# Side-chain swaps in a minibinder for ferrous iron transport protein A

The target is bacterial ferrous iron transport protein A.

Target sequence: MSRSLADLVPGESGLILTIAGDDAIATRILEMGLTPGARVAFVRTAPLGDPLEVEVRGYRLSLRRQDATRVLLDASSGTPPSASGKSNASP

Starting binder sequence: PSIEERRRRLMELIEEFLREAFNEDAAREMREKLEAIEDPEKRLNLMKAYLRSLLDLARRHPPGFGYEKLVENIEARFREIEAEEQQ

A model of the two together, with the target as the first chain:
């Protein structure tokens, strides 16, 4: 149901709803600025699929895809590609 | 230097970057993916492109997130490998 940052494609963005977990990884994600209420955009994937580059608060970050799955997005906040693409967004 | 020696040196840089930026599992997983590529020239070219992408990503991090020394060190060694290819 919920989308994560790892489910976006280049050009999509979403509002961060919460960060999954209460461990050191979740704390690091929050410290990087990936916090509830911030809009995060998926910029690109490095060759071979990892890491991902994202943009939040006006700056770029790299994340492992595994860590990006922790960044849960508000499902109603997605900005799909302007061509009204057939993203795998849940109806 | 031979294609195999360049591959080994590039692999060391990629693994070191991933280990320092993320963790040992990230380094191991990417080594396995790269080693699965059968064509030595294609593997080498992809490894170079991958390392360039890692360095570019790290440079786009804001100051104070801790990647400056890692990028400087890895980039210098990468430039040596590239310079040797031009000889």
């Amino acid at each position: 149901m919920s989308r994560s940052l790892a489910d976006l494609v280049p050009g999509e963005s979403g509002l961060i709803l919460t960060i999954a977990g209460d461990d050191a990884i979740a704390t690091r994600i929050l410290e990087m600025g990936l916090t509830p209420g911030a809009r995060v955009a998926f910029v690109r994937t490095a060759p071979l699929g990892d890491p991902l580059e994202v943009e939040v608060r006006g700056y770029r970050l790299s994340l492992r895809r595994q860590d990006a799955t922790r960044v849960l997005l508000d499902a109603s906040s997605g900005t799909p590609p302007s061509a009204s693409g057939k993203s795998n967004a849940s109806p | 230097p031979s294609i195999e020696e360049r591959r080994r040196r590039l692999m060391e840089l990629i693994e070191e970057f991933l280990r320092e930026a993320f963790n040992e599992d990230a380094a191991r997983e990417m080594r396995e993916k790269l080693e699965a590529i059968e064509d030595p020239e294609k593997r080498l070219n992809l490894m170079k492109a991958y390392l360039r992408s890692l360095l570019d990503l790290a440079r786009r991090h804001p100051p104070g997130f801790g990647y400056e020394k890692l990028v400087e060190n890895i980039e210098a060694r990468f430039r040596e490998i590239e310079a040797e290819e031009q000889q």

All structures and changes in binding described here come from computational prediction, and none is measured in the lab.

## The third helix and the loop beyond it

Q: What does His61Asp do in the loop after the binder's third helix?

A: Predicted binding is sharply reduced. His61 rests against target Leu61 and hydrogen bonds to both the backbone and side chain of target Ser62. With aspartate, the binder has no reliable placement, so the new contacts are unknown. A negative charge may be poorly tolerated beside the target's leucine.

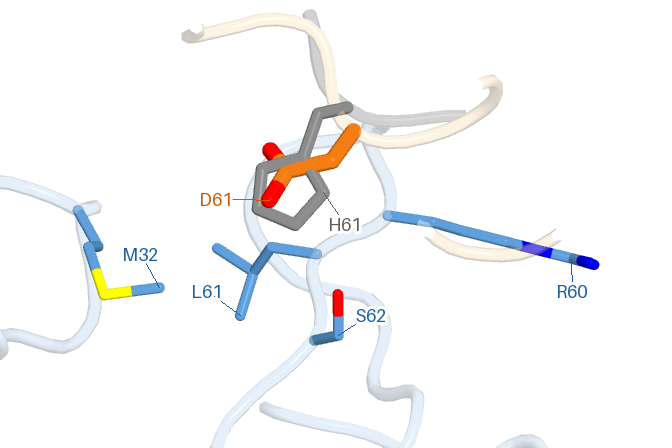
His61Asp near target Leu61 and Ser62, with the old side chain in gray, the new one in orange and target residues in blue. Only one of the repeated predictions is pictured each time, with dashes for its possible hydrogen bonds; the text follows the consensus of the predictions, so the two can differ.

Q: How does Leu57Met, in the third helix itself, fare?

A: The modelled interface improves, and this candidate becomes the parent sequence for the swaps that follow. Leucine touches target Pro51 and Glu53. Methionine gives up the proline, keeps Glu53 and reaches target Arg44, Thr45, Ala46 and Ser62, probably because its long, flexible chain can spread across the strands. Elsewhere, binder Asp56 gains a salt bridge to target Arg44, while binder Lys33 loses its hydrogen bond to the backbone of target Leu48.

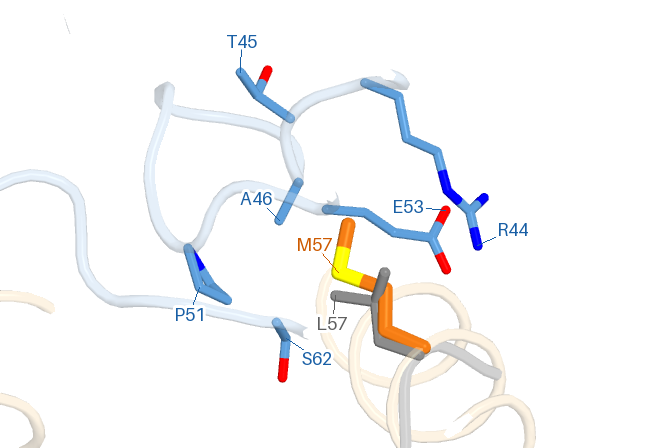
Leu57Met among target Arg44, Thr45, Ala46, Pro51, Glu53 and Ser62.

## Around target Arg64

Q: What happens with Asn23Asp, in the loop between the binder's first two helices?

A: Predicted binding is essentially unchanged, and the swap is not kept. A hydrogen bond to target Arg64 becomes a salt bridge. The added attraction may be offset by the cost of drawing charged groups away from water.

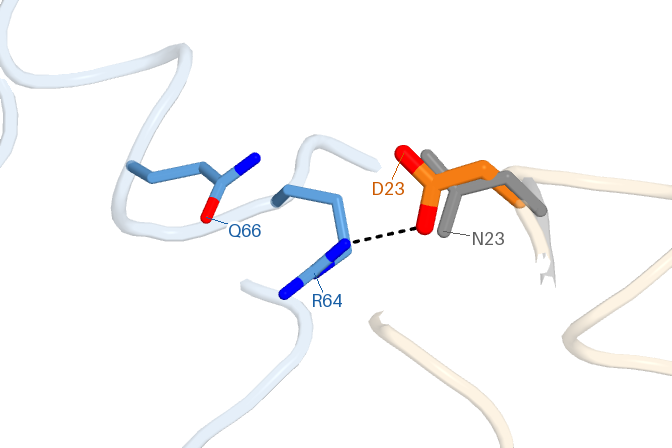
Asn23Asp beside target Arg64 and Gln66.

Q: What is the effect of Ala26Phe in the second helix?

A: Predicted binding is improved, so Phe26 joins Met57 in the parent sequence. Alanine reaches only target Arg64, whereas the ring also lies against target Asp50 and Pro51. Binder Tyr50 picks up a contact with target Leu48 too. The phenylalanine appears to fill space that a methyl group leaves open.

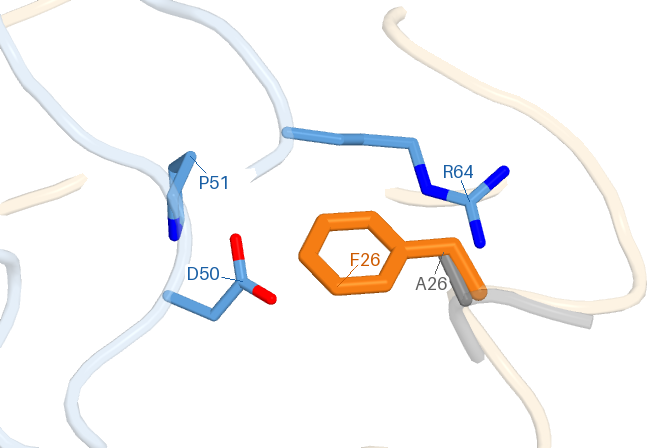
Ala26Phe with target Asp50, Pro51 and Arg64.

Q: How does Asn23Asp behave with Phe26 in place?

A: Again the modelled interface holds level. Asn23 now only grazes target Arg64, and aspartate forms a salt bridge to it. That charge pair brings no clear benefit in either background, so asparagine stays.

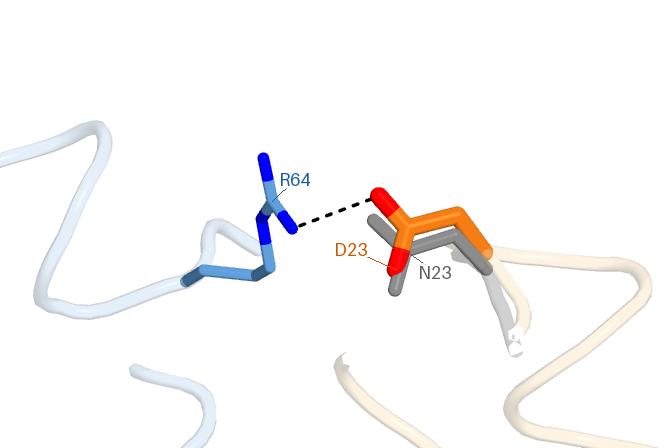
Asn23Asp next to target Arg64.

## Along the target's strands and the Leu48 loop

Q: What does Met57Ile do in the binder's third helix?

A: The modelled interface deteriorates badly. Isoleucine keeps target Glu53 and Ser62 but loses target Arg44, Thr45 and Ala46. Leucine, isoleucine and methionine are all hydrophobic and similar in volume, so shape probably separates them. The unbranched chain does best, and it remains in the parent sequence.

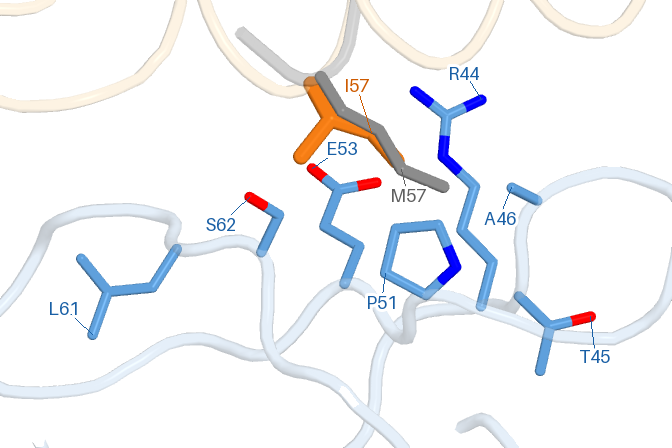
Met57Ile among target Arg44, Thr45, Ala46, Glu53 and Ser62.

Q: And the neighbouring swap, Asp56Glu?

A: There is no real change in predicted binding. In the current parent sequence, Asp56 makes only marginal contact with target Arg44, and the longer glutamate forms a salt bridge to it. As at binder position 23, adding a charge pair is not enough for the swap to be kept.

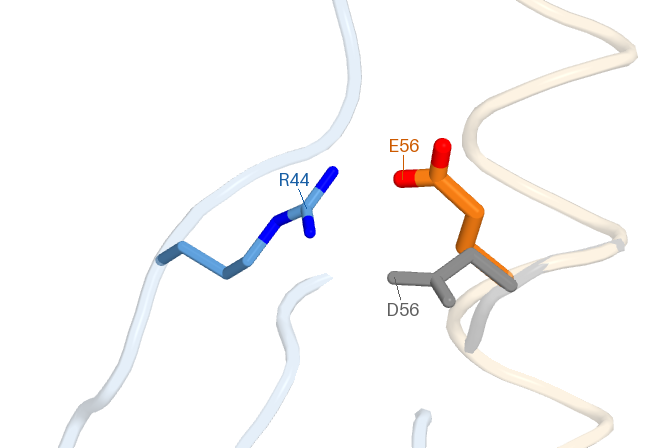
Asp56Glu beside target Arg44.

Q: What comes of Met30Phe in the second helix?

A: This candidate is about level with the parent sequence in predicted binding. Methionine brushes target Leu48 and Asp50, while phenylalanine settles against Leu48. However, binder Leu34 and Tyr50 lose that same leucine, and binder Ser53 loses target Pro47. The ring seems to trade existing packing for its own, and Met30 stays.

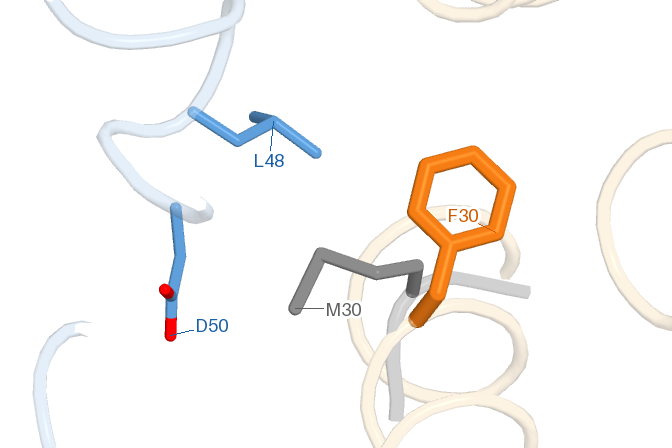
Met30Phe with target Leu48 and Asp50.

Q: How does Phe65Met fare in the loop after the third helix?

A: Predicted binding is unchanged, and the swap is set aside. Methionine touches target Met32 and Leu61 just as phenylalanine does, which suggests that this hydrophobic patch has no particular need for a ring.

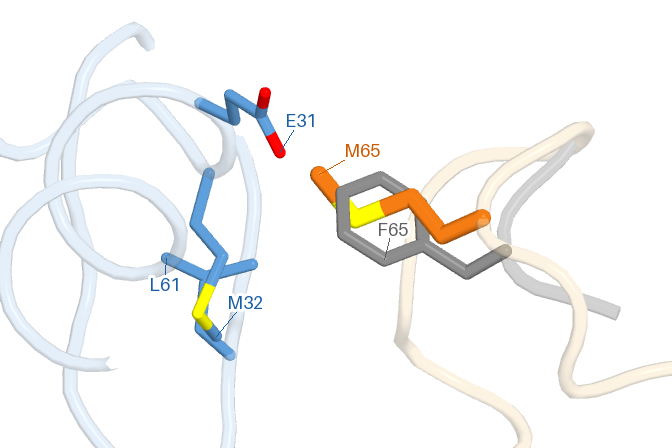
Phe65Met near target Glu31, Met32 and Leu61.

Q: What does Arg60Gly do at the end of the third helix?

A: The modelled interface is about as good as before. Binder Arg60 lies against the target's own Arg60 and close to target Arg44, both positive like itself. Glycine retains only a faint contact with target Arg60. Lost packing and relief from repulsion may cancel, and the parent sequence keeps its arginine.

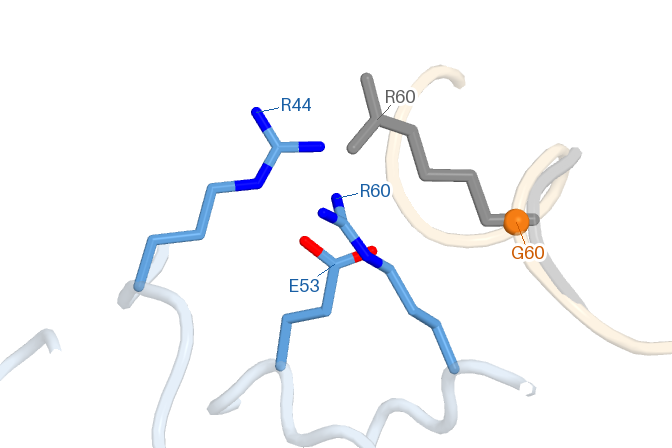
Binder Arg60Gly with target Arg44, Glu53 and Arg60.

## The surface around target Pro47, Leu48 and Pro51

Q: What is the result of Phe22Val in the binder's first helix?

A: Predicted binding is greatly reduced, so Phe22 stays. Its ring spans target Pro51, Leu63 and Arg64, while valine reaches only the arginine. Binder Ser53 also loses target Pro47. The smaller side chain probably leaves a gap over the hydrophobic proline and leucine.

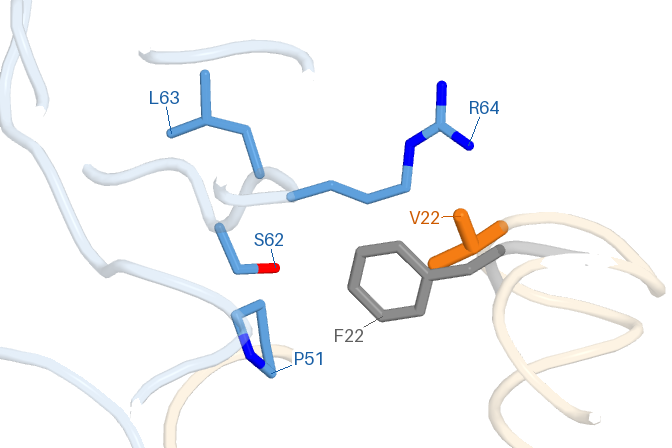
Phe22Val among target Pro51, Ser62, Leu63 and Arg64.

Q: What about Leu46Phe in the third helix?

A: The swap leaves predicted binding much the same and is not carried forward. Leucine touches target Leu48; phenylalanine keeps that contact and adds target Pro47, while binder Lys33 comes to rest against Leu48 as well. The contacts do not explain why this extra packing brings no gain.

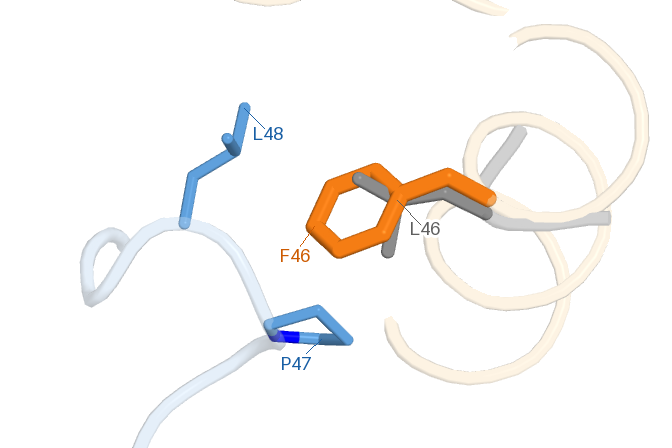
Leu46Phe beside target Pro47 and Leu48.

Q: How does Leu54Met, further along that helix, turn out?

A: The modelled interface deteriorates, and leucine is retained. Leu54 sits against target Pro51, which methionine only skims. Binder Tyr50 also loses target Leu48, and binder Ser53 loses target Pro47. Leucine's compact, branched shape may help seat this whole loop, in contrast to position 57, where reach seems to matter more.

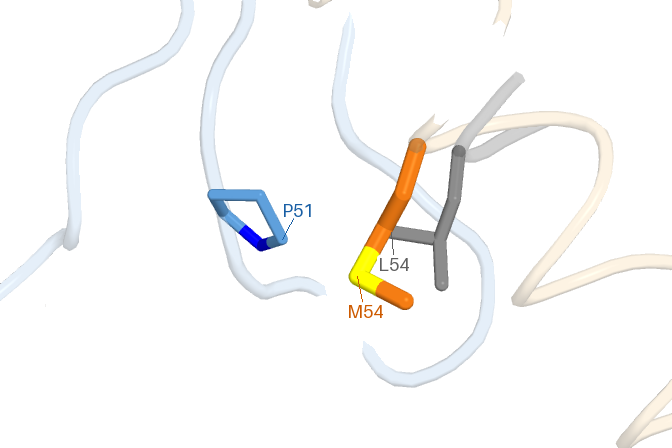
Leu54Met next to target Pro51.

## The target strand from Tyr59 to Leu63

Q: What does Phe65Lys do in the binder's loop?

A: Predicted binding is roughly unchanged. Phenylalanine's contacts with target Met32 and Leu61 disappear, and lysine finds no lasting partner. Binder His61 also loses its hydrogen bond to the side chain of target Ser62. Phe65 stays, though both swaps here suggest that it contributes little.

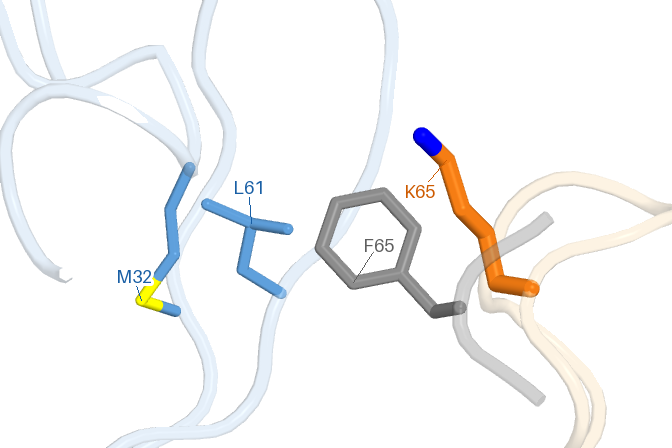
Phe65Lys near target Met32 and Leu61.

Q: What happens with His61Val in the same loop?

A: The modelled interface neither improves nor deteriorates, and histidine remains. Valine keeps the contact with target Leu61 but loses the hydrogen bonds to target Ser62, and binder Met57 loses touch with that serine too. Those bonds therefore look dispensable. The large drop with aspartate more likely reflects its charge or its poor packing against leucine.

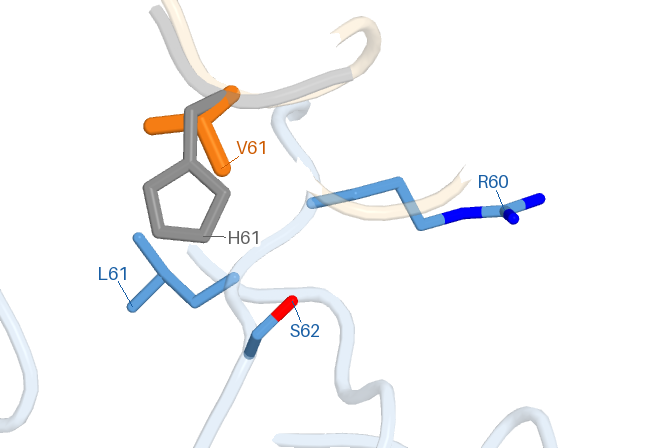
His61Val with target Arg60, Leu61 and Ser62.

Q: How does the binder respond to Arg60Phe in its third helix?

A: Predicted binding is reduced, and the candidate is dropped. Phenylalanine still lies against target Arg60, without bringing a positive charge near it or target Arg44. Glycine removes the same charge at no cost, so a rigid, bulky ring may simply suit this charged surface poorly. The contacts alone do not settle it.

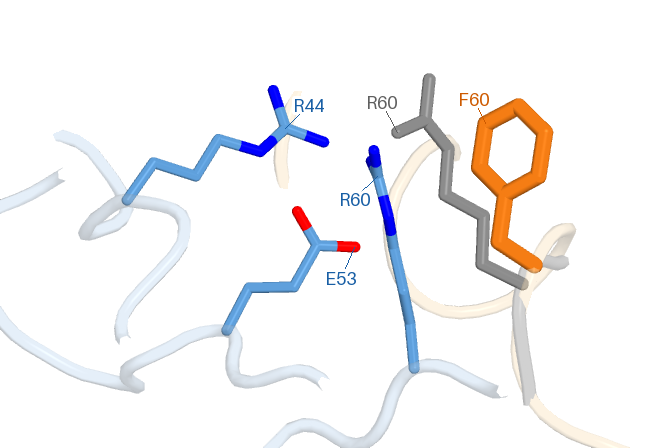
Binder Arg60Phe with target Arg44, Glu53 and Arg60.

## The target loop from Ala46 to Pro51

Q: What is the effect of Leu34Ile in the binder's second helix?

A: Predicted binding holds steady, and Leu34 stays. Both isomers touch target Leu48, so this contact appears indifferent to where the side chain branches.

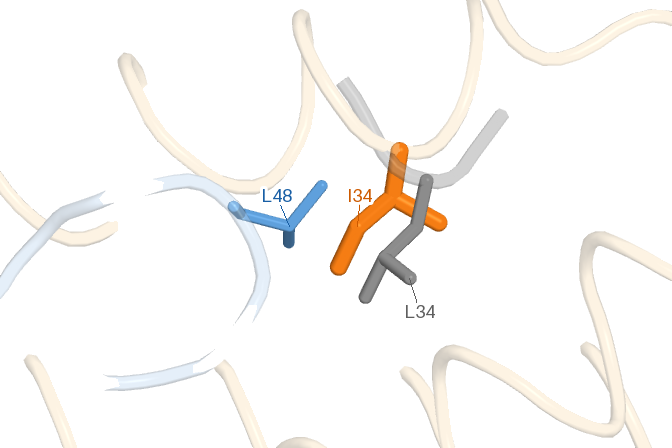
Leu34Ile beside target Leu48.

Q: What does Tyr50Phe do in the third helix?

A: The modelled interface improves, and the swap enters the parent sequence. Tyrosine contacts target Ala46, Pro47, Leu48 and Pro51 and hydrogen bonds to the backbone of target Asp50. Phenylalanine gives up that bond and Pro47 but keeps the rest. One possible reason for the gain is that burying the hydroxyl among nonpolar residues costs more than its hydrogen bond repays.

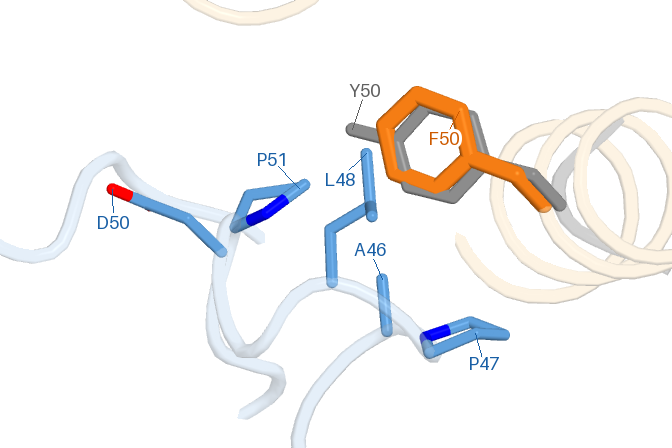
Tyr50Phe among target Ala46, Pro47, Leu48, Asp50 and Pro51.

## The interface as a whole

The best candidate overall is Ala26Phe + Tyr50Phe + Leu57Met. Its predicted binding is greatly improved over the starting sequence, and its interface is modelled with confidence.

Final binder sequence: PSIEERRRRLMELIEEFLREAFNEDFAREMREKLEAIEDPEKRLNLMKAFLRSLLDMARRHPPGFGYEKLVENIEARFREIEAEEQQ

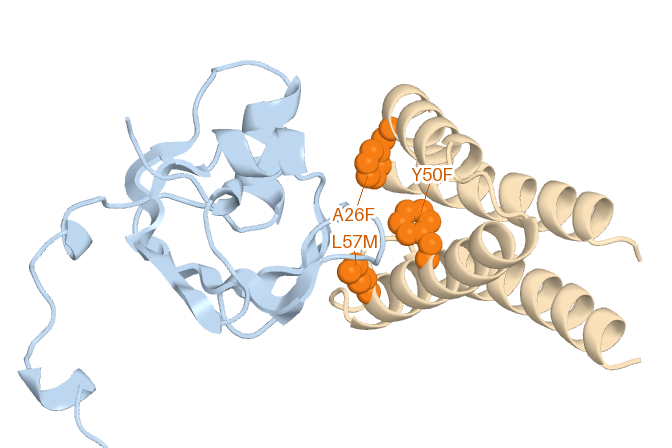
The final complex, with the target in pale blue, the binder in pale orange and the side chains of Ala26Phe + Tyr50Phe + Leu57Met as orange spheres.

The predictions favor a binder that covers the target's Ala46 to Pro51 loop and the adjoining strands with well-fitted hydrophobic side chains. Phenylalanines at binder positions 22, 26 and 50, together with Leu54, gather around target Pro51. At binder position 57, a long, unbranched methionine extends the contact to target Arg44, Thr45 and Ala46.

Other binder positions are more forgiving. Positions 30, 34 and 46 accept the hydrophobic alternatives tried around target Leu48, position 61 takes histidine or valine, and position 65 tolerates even lysine. Added salt bridges from positions 23 and 56 bring no clear predicted gain.

The models argue against shrinking binder Phe22 to valine, placing a branched side chain at 57 or swapping Leu54 for methionine. They also disfavor aspartate at 61, phenylalanine at 60 and a hydroxyl on the ring at 50.